# Nanobody mutations against a SnoaL-like domain-containing protein

The target is a SnoaL-like domain-containing protein from Erythrobacteraceae.

Target sequence: MSTSNDPRDELAIRNLIARMAQTADRGTVDDYAPMLAPDARWIMPTGDPAVGPDAILDGVRARRAAGTAGPGSGTRHMITTTTVDVQGDSANALSYWLYLSTGTDPKILMTGVYTDTFRRDPAGWVFVQRISALE

Starting nanobody, numbered sequentially along the chain: QVQLQESGGGLVQAGGSLRLSCKASGISVSKSHVTWYRQAPGKERELVALIFFLGVTITVDSVKGRFTISRDNVQNTVYLEMNNLKPEDTAVYYCNALDLRKWKAYWGQGTQVTVSS

Predicted starting complex, target first:
Amino acid sequence: MSTSNDPRDELAIRNLIARMAQTADRGTVDDYAPMLAPDARWIMPTGDPAVGPDAILDGVRARRAAGTAGPGSGTRHMITTTTVDVQGDSANALSYWLYLSTGTDPKILMTGVYTDTFRRDPAGWVFVQRISALE
Amino acid sequence: QVQLQESGGGLVQAGGSLRLSCKASGISVSKSHVTWYRQAPGKERELVALIFFLGVTITVDSVKGRFTISRDNVQNTVYLEMNNLKPEDTAVYYCNALDLRKWKAYWGQGTQVTVSS
Repeated sequence: MSTSNDPRDELAIRNLIARMAQTADRGTVDDYAPMLAPDARWIMPTGDPAVGPDAILDGVRARRAAGTAGPGSGTRHMITTTTVDVQGDSANALSYWLYLSTGTDPKILMTGVYTDTFRRDPAGWVFVQRISALE
Repeated sequence: QVQLQESGGGLVQAGGSLRLSCKASGISVSKSHVTWYRQAPGKERELVALIFFLGVTITVDSVKGRFTISRDNVQNTVYLEMNNLKPEDTAVYYCNALDLRKWKAYWGQGTQVTVSS
């Protein structure tokens, strides 16, 4: 448990969480790379974890090929209720999310929770682990 | 090894119906997102319909009300029911499956649909 918390760190982490979601919807695959620690892990709602940035980006490419994410997919990741706890050079966050179709008749496709951990690297905060769960 | 086999295409008169099948082996359609795409000559491949592993479906506006995507988990097959076909529906139709175990996407080889007036 942190005994001090610079509000600028919390804002940076909140922006990073938002940027990850916007990158999923509107960015390039390469836009993910600067947000990920070299040892980053993404634990998906089903199946095996993606370990390391290369595996994470391969997963991004696969989801885009399926039409379930990315520019032109007609989908959107909405980060909603979020809490962030900063402890020195480490941080944790819990975010609710909605995954929905866009357009004139939008549908909620899935809902869930991200449990994220972060580390302060020399260039700024980066994702270390994301656990994505359906709820 | 994963294979997706599309079938059910062919030549049909405008106003007619076809049902396309995408039979999977090596992965389970119940643990996949499955998408039907189509590609007309000289055009980019476009999404037509998608079924998520939890069963929610999306159909693009141009085919809404005419095409229905569905899934049979026992036969490990995803269908595209196409009704009231129009000449502009002429294309090669492909299925894509995103396997949620490994988070890898697989493509079938496509099936031709030709709608004559």

Nothing here was tested in an assay, and all structures and effects on binding are model predictions.

## Step 1: L50→D

What happens to predicted binding in the L50→D variant?

Result: It likely goes down. In the parent, the best design so far, L50 of CDR2 packs against the target's loop residue T68. With aspartate there, the model cannot place the nanobody with confidence. Leucine offers a nonpolar surface to threonine, whereas aspartate is shorter and its charge is costly to shield from water, which may explain the loss. L50 stays.

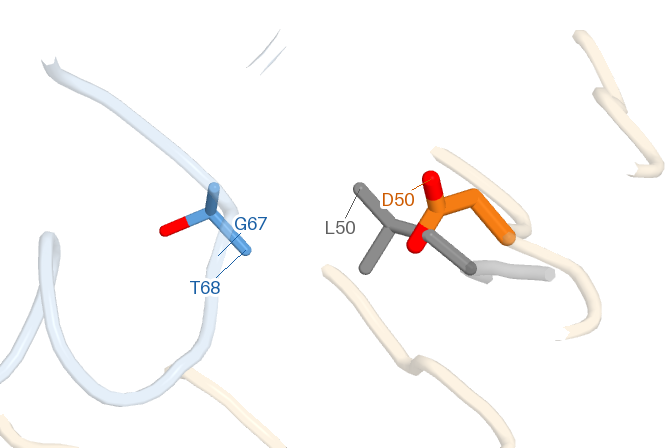
L50→D near target G67 and T68, with the old side chain in gray, the new one in orange and target residues in blue. Here and below, any dashes link polar atoms that lie close in one sampled model; the text follows the consensus of the predictions, so the two can differ.

## Step 2: W103→Y

Is the W103→Y variant predicted to bind the target less well than the parent?

Result: Yes, less well. W103 in CDR3 rests against target M44, P45 and R63 and makes a hydrogen bond to the backbone of T46. The tyrosine variant has no dependable pose. Its smaller ring and differently placed hydrogen-bond donor probably reproduce those contacts poorly while adding nothing to compensate. The mutation is dropped.

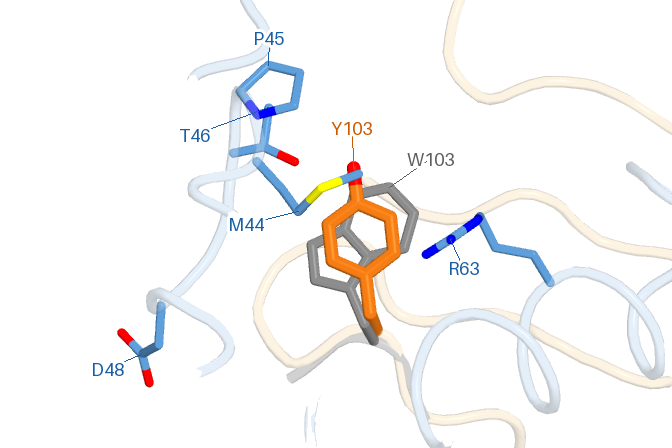
W103→Y alongside target M44, P45, T46, D48 and R63.

## Step 3: L98→V

Is the binder expected to bind the target better with L98→V?

Result: No, worse. L98 in CDR3 lies against A62, R63 and A66 on a target helix, and the binding mode becomes uncertain with valine. Both residues are nonpolar, but valine is a carbon shorter and branches closer to the backbone. A plausible reading is that the small alanines leave a space that takes leucine's reach to fill. L98 is retained.

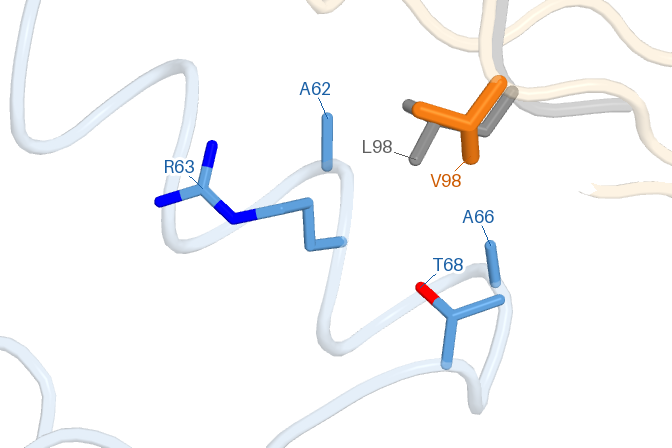
L98→V with target A62, R63, A66 and T68.

## Step 4: T57→Q

Can the T57→Q variant out-bind the parent in the model?

Result: No, it falls short. T57 in CDR2 uses its backbone to make a hydrogen bond with target K107, and the variant yields no reliable complex. Glutamine has the same backbone groups, so the contact alone does not explain the result. Threonine favors extended strands and may help hold this segment in shape. T57 stays.

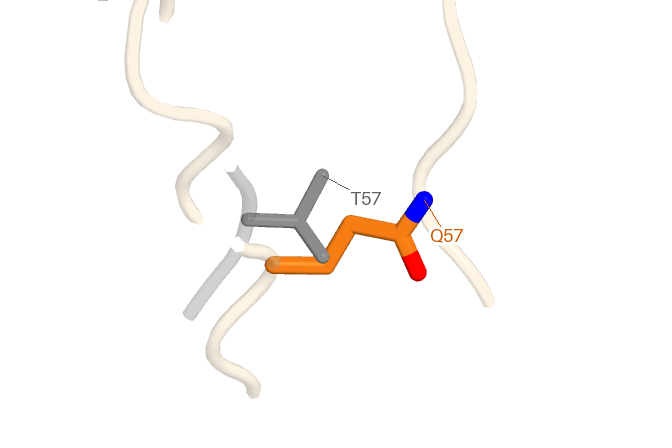
W103-independent close-up of T57→Q, with no target residue near enough to be drawn.

## Step 5: W103→E

Which direction does the predicted affinity for the target move with W103→E?

Result: Nowhere; it stays about level. Glutamate still touches target M44, but gives up tryptophan's contact with P45 and its hydrogen bond to T46. The packing against R63 becomes a salt bridge. That charge pairing seems to repay what is lost, a compensation tyrosine could not offer. With no clear gain, the parent keeps W103.

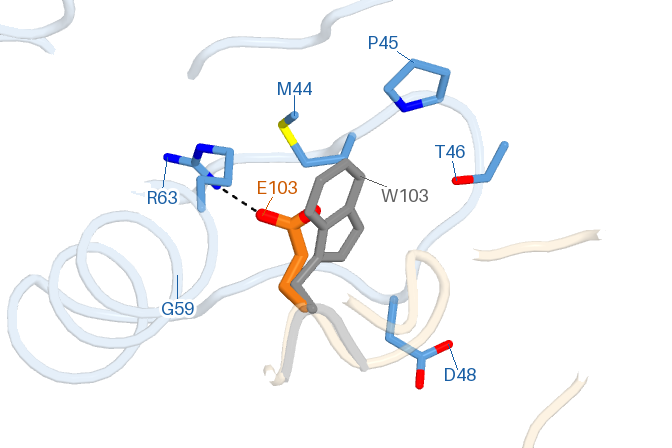
W103→E among target M44, P45, T46, D48, G59 and R63.

## Step 6: R101→L

What is expected to happen to binding in the R101→L variant?

Result: It likely goes down. R101 in CDR3 forms a backbone-to-backbone hydrogen bond with target D48, and with leucine the model finds no convincing placement. Leucine could in principle make that bond too, but it removes a positive charge near an acidic target residue. Losing this general attraction may be the cost. The mutation is not carried forward.

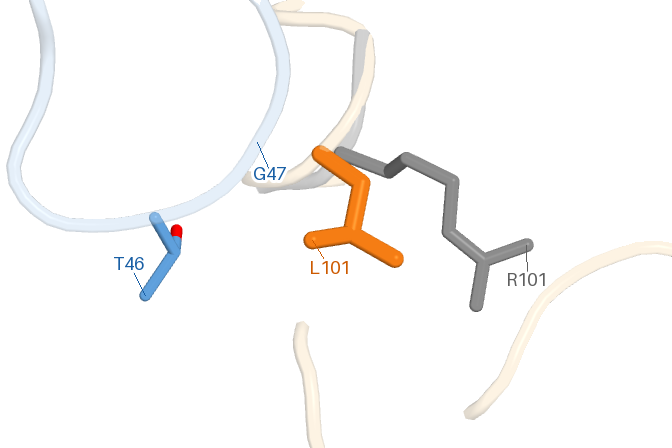
R101→L, with the variant laid onto the parent's pose near target T46 and G47.

## Step 7: R101→Y

Does the model have the R101→Y variant binding less well than the parent?

Result: Yes, less well. The parent's backbone link between R101 and target D48 again gives way to an uncertain pose. Tyrosine can donate a hydrogen bond, unlike leucine, but it is also uncharged and carries a rigid ring. The two results together suggest that this position benefits from a flexible, positive side chain. The parent is unchanged.

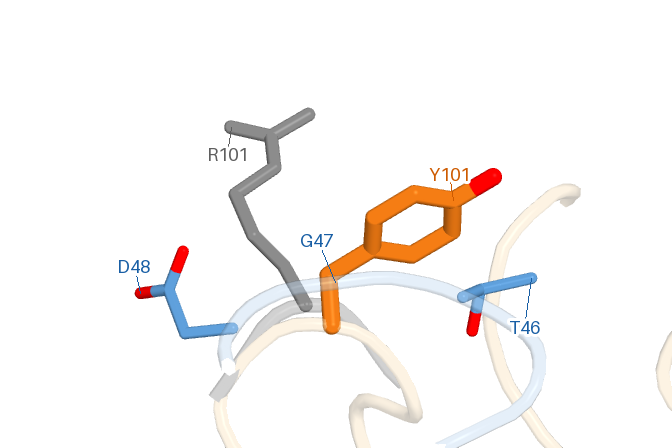
R101→Y, superimposed on the parent's pose beside target T46, G47 and D48.

## Step 8: F53→Y

Is the binder predicted to bind the target better with F53→Y?

Result: No, worse. F53 in CDR2 sits against L134 on a target strand, and the tyrosine variant cannot be positioned reliably. The only chemical difference is a hydroxyl at the tip of the ring. It may crowd the site or lose contact with water without finding a polar partner. F53 is kept.

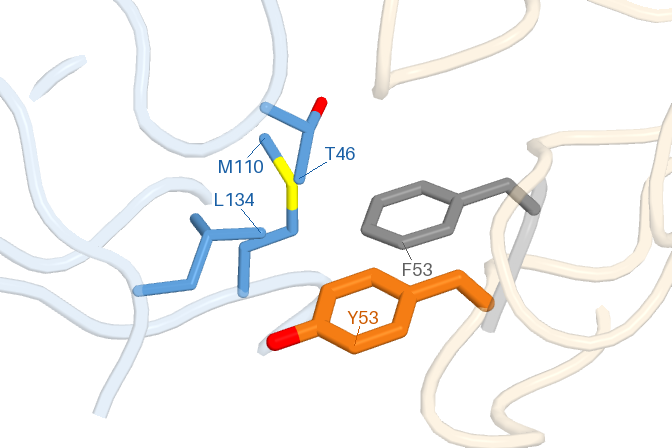
F53→Y near target T46, M110 and L134.

## Step 9: N96→R

Can the N96→R variant be expected to out-bind the parent?

Result: No, it falls short. N96, at the base of CDR3, only grazes target A65 and A66, and arginine leaves the model unsure how the proteins meet. A long, charged side chain is probably a poor match for two alanines. Their helix also carries R63 and R64, which could add repulsion. The mutation is discarded.

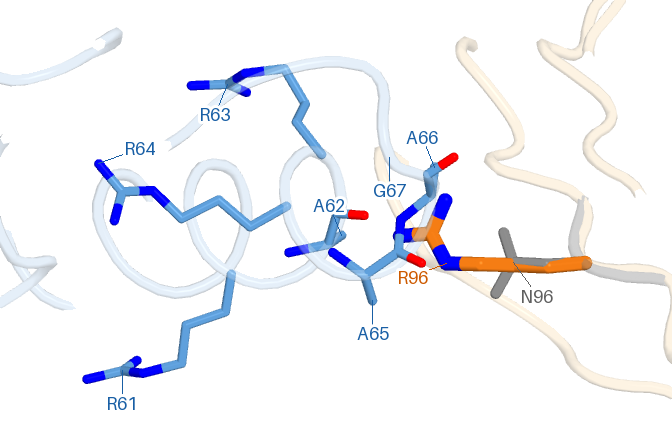
N96→R, overlaid on the parent's pose beside the target stretch from R61 to G67.

## Step 10: R101→K

Which way does the computed affinity move with R101→K?

Result: Upward. Lysine preserves arginine's backbone hydrogen bond with target D48 and adds a salt bridge to the same residue. Elsewhere, the binder's F52 gains contact with target M110. Arginine is positive too, so the advantage may come from lysine's shorter chain and compact charged tip fitting better beside D48. This agrees with the losses for uncharged leucine and tyrosine. The K101 variant becomes the parent.

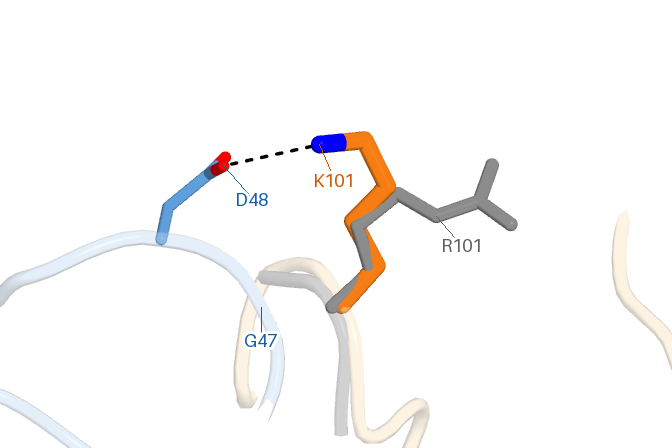
R101→K next to target G47 and D48.

## Step 11: F53→L

What happens to modelled binding in the F53→L variant?

Result: It likely goes down, and by a large margin. The parent's F53 leans on target L134, while the leucine variant has no trustworthy pose. Leucine is nonpolar but lacks phenylalanine's broad, flat face. Since tyrosine also lost ground, the site appears to favor both the ring shape and a nonpolar tip. F53 stays.

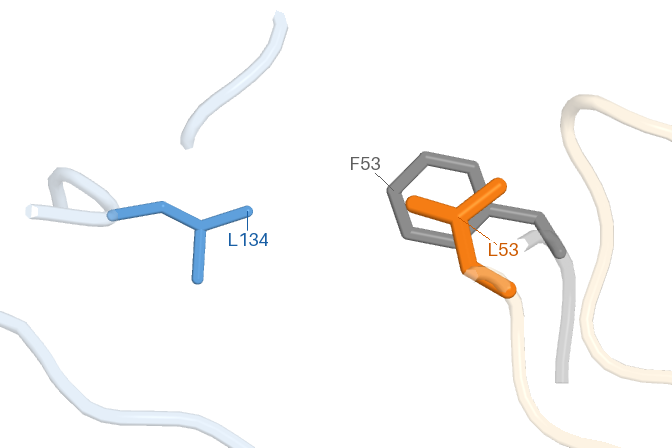
F53→L beside target L134.

## Step 12: I58→H

Is the I58→H variant expected to bind less well than the parent?

Result: No, it is predicted to bind better. I58 in CDR2 packs against target L109. Histidine maintains that contact and adds a hydrogen bond to the backbone of S73 in a target loop. Two other binder residues gain packing, T35 with A66 and V56 with L109. Histidine probably suits this spot because its ring can lie against a nonpolar neighbor while a ring nitrogen engages a polar one. The new parent carries R101→K/I58→H.

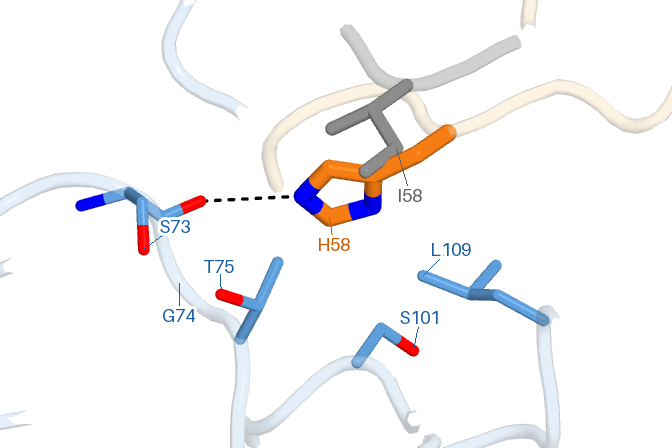
I58→H with target S73, G74, T75, S101 and L109.

## Step 13: N96→L

Does the model predict that the binder binds the target better with N96→L?

Result: Yes, better. Where asparagine made only glancing contact, leucine packs against target A65 and A66. The binder's framework residue Y37 loses its packing with A66, but the net change is favorable. Leucine is close to asparagine in size and gives the alanine methyl groups a nonpolar partner, which arginine's bulk and charge presumably prevented. L96 joins K101 and H58 in the parent.

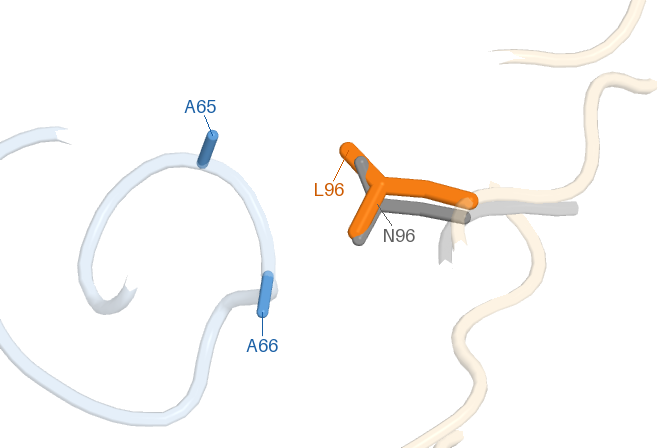
N96→L beside target A65 and A66.

## Step 14: D99→S

Can the D99→S variant out-bind the parent, according to the model?

Result: No, it falls short. Neither aspartate nor serine at this CDR3 position makes a lasting contact with the target, so the contacts leave the loss unexplained. D99 might help shape the loop that presents L98, L100 and K101, but that is conjecture. D99 is retained.

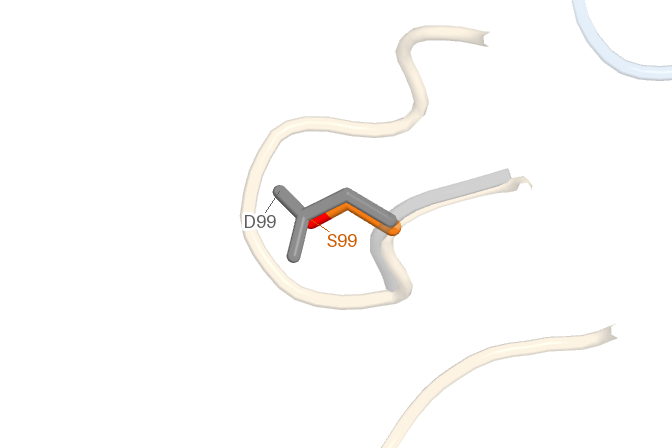
D99→S, with no target residue close enough to appear.

## Step 15: L100→Q

Which direction does the predicted affinity move with L100→Q?

Result: Downward. The backbone of L100 in CDR3 makes a hydrogen bond to target T46, whereas glutamine only brushes T46 and G47. The binder's D61 picks up a hydrogen bond to the backbone of target T104, but this does not make up the difference. Because the lost bond belongs to the main chain, the side-chain swap may act by shifting the loop. L100 stays.

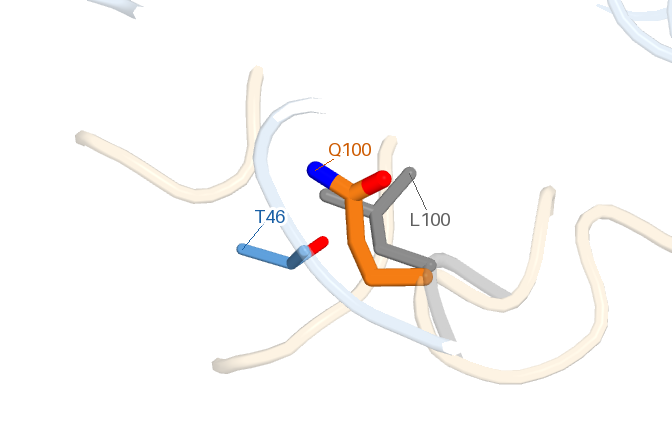
L100→Q near target T46.

## The resulting design

The best design overall carries R101→K/I58→H/N96→L. It is predicted to bind far better than the starting nanobody, and its modelled interface is confident.

Final sequence: QVQLQESGGGLVQAGGSLRLSCKASGISVSKSHVTWYRQAPGKERELVALIFFLGVTHTVDSVKGRFTISRDNVQNTVYLEMNNLKPEDTAVYYCLALDLKKWKAYWGQGTQVTVSS

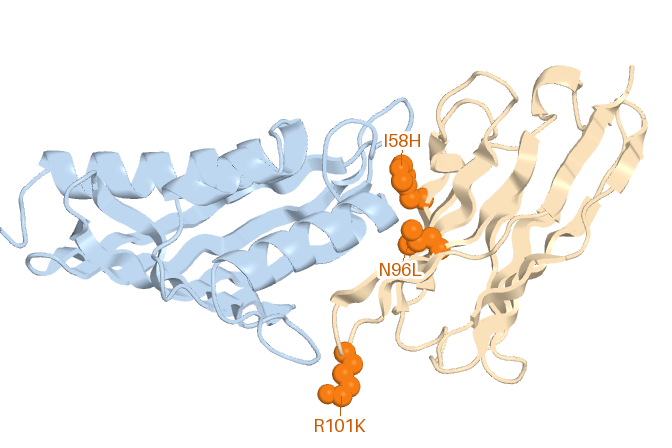
The whole final complex, with the target in pale blue, the binder in pale orange and the side chains that differ from the start as orange spheres.

## What this target wants from a binder

Along the target helix containing A62 to A66, the predictions favor nonpolar side chains with enough reach: leucine at binder positions 96 and 98, supported by A105. The binder's T35 and Y37 supply hydrogen bonds to the target backbone from A65 to G67, although neither was varied.

At the target loop from M44 to D48, they favor backbone hydrogen bonds from L100 and K101, with the lysine also pairing with D48. Position 103 works with either a broad tryptophan or a glutamate that pairs with target R63.

In CDR2, they favor nonpolar packing by L50 on target T68, by F53 on T46 and L134, and by the unvaried F52 and V56 around L109. Position 58 benefits from a histidine that bonds to the backbone of target S73.

The predictions argue against aspartate at 50, arginine at 96, valine at 98, glutamine at 100, uncharged residues at 101 and tyrosine at 103. They also disfavor replacing F53, especially with leucine. T57 and D99 are best kept, even though their side chains have no evident role in contacting the target.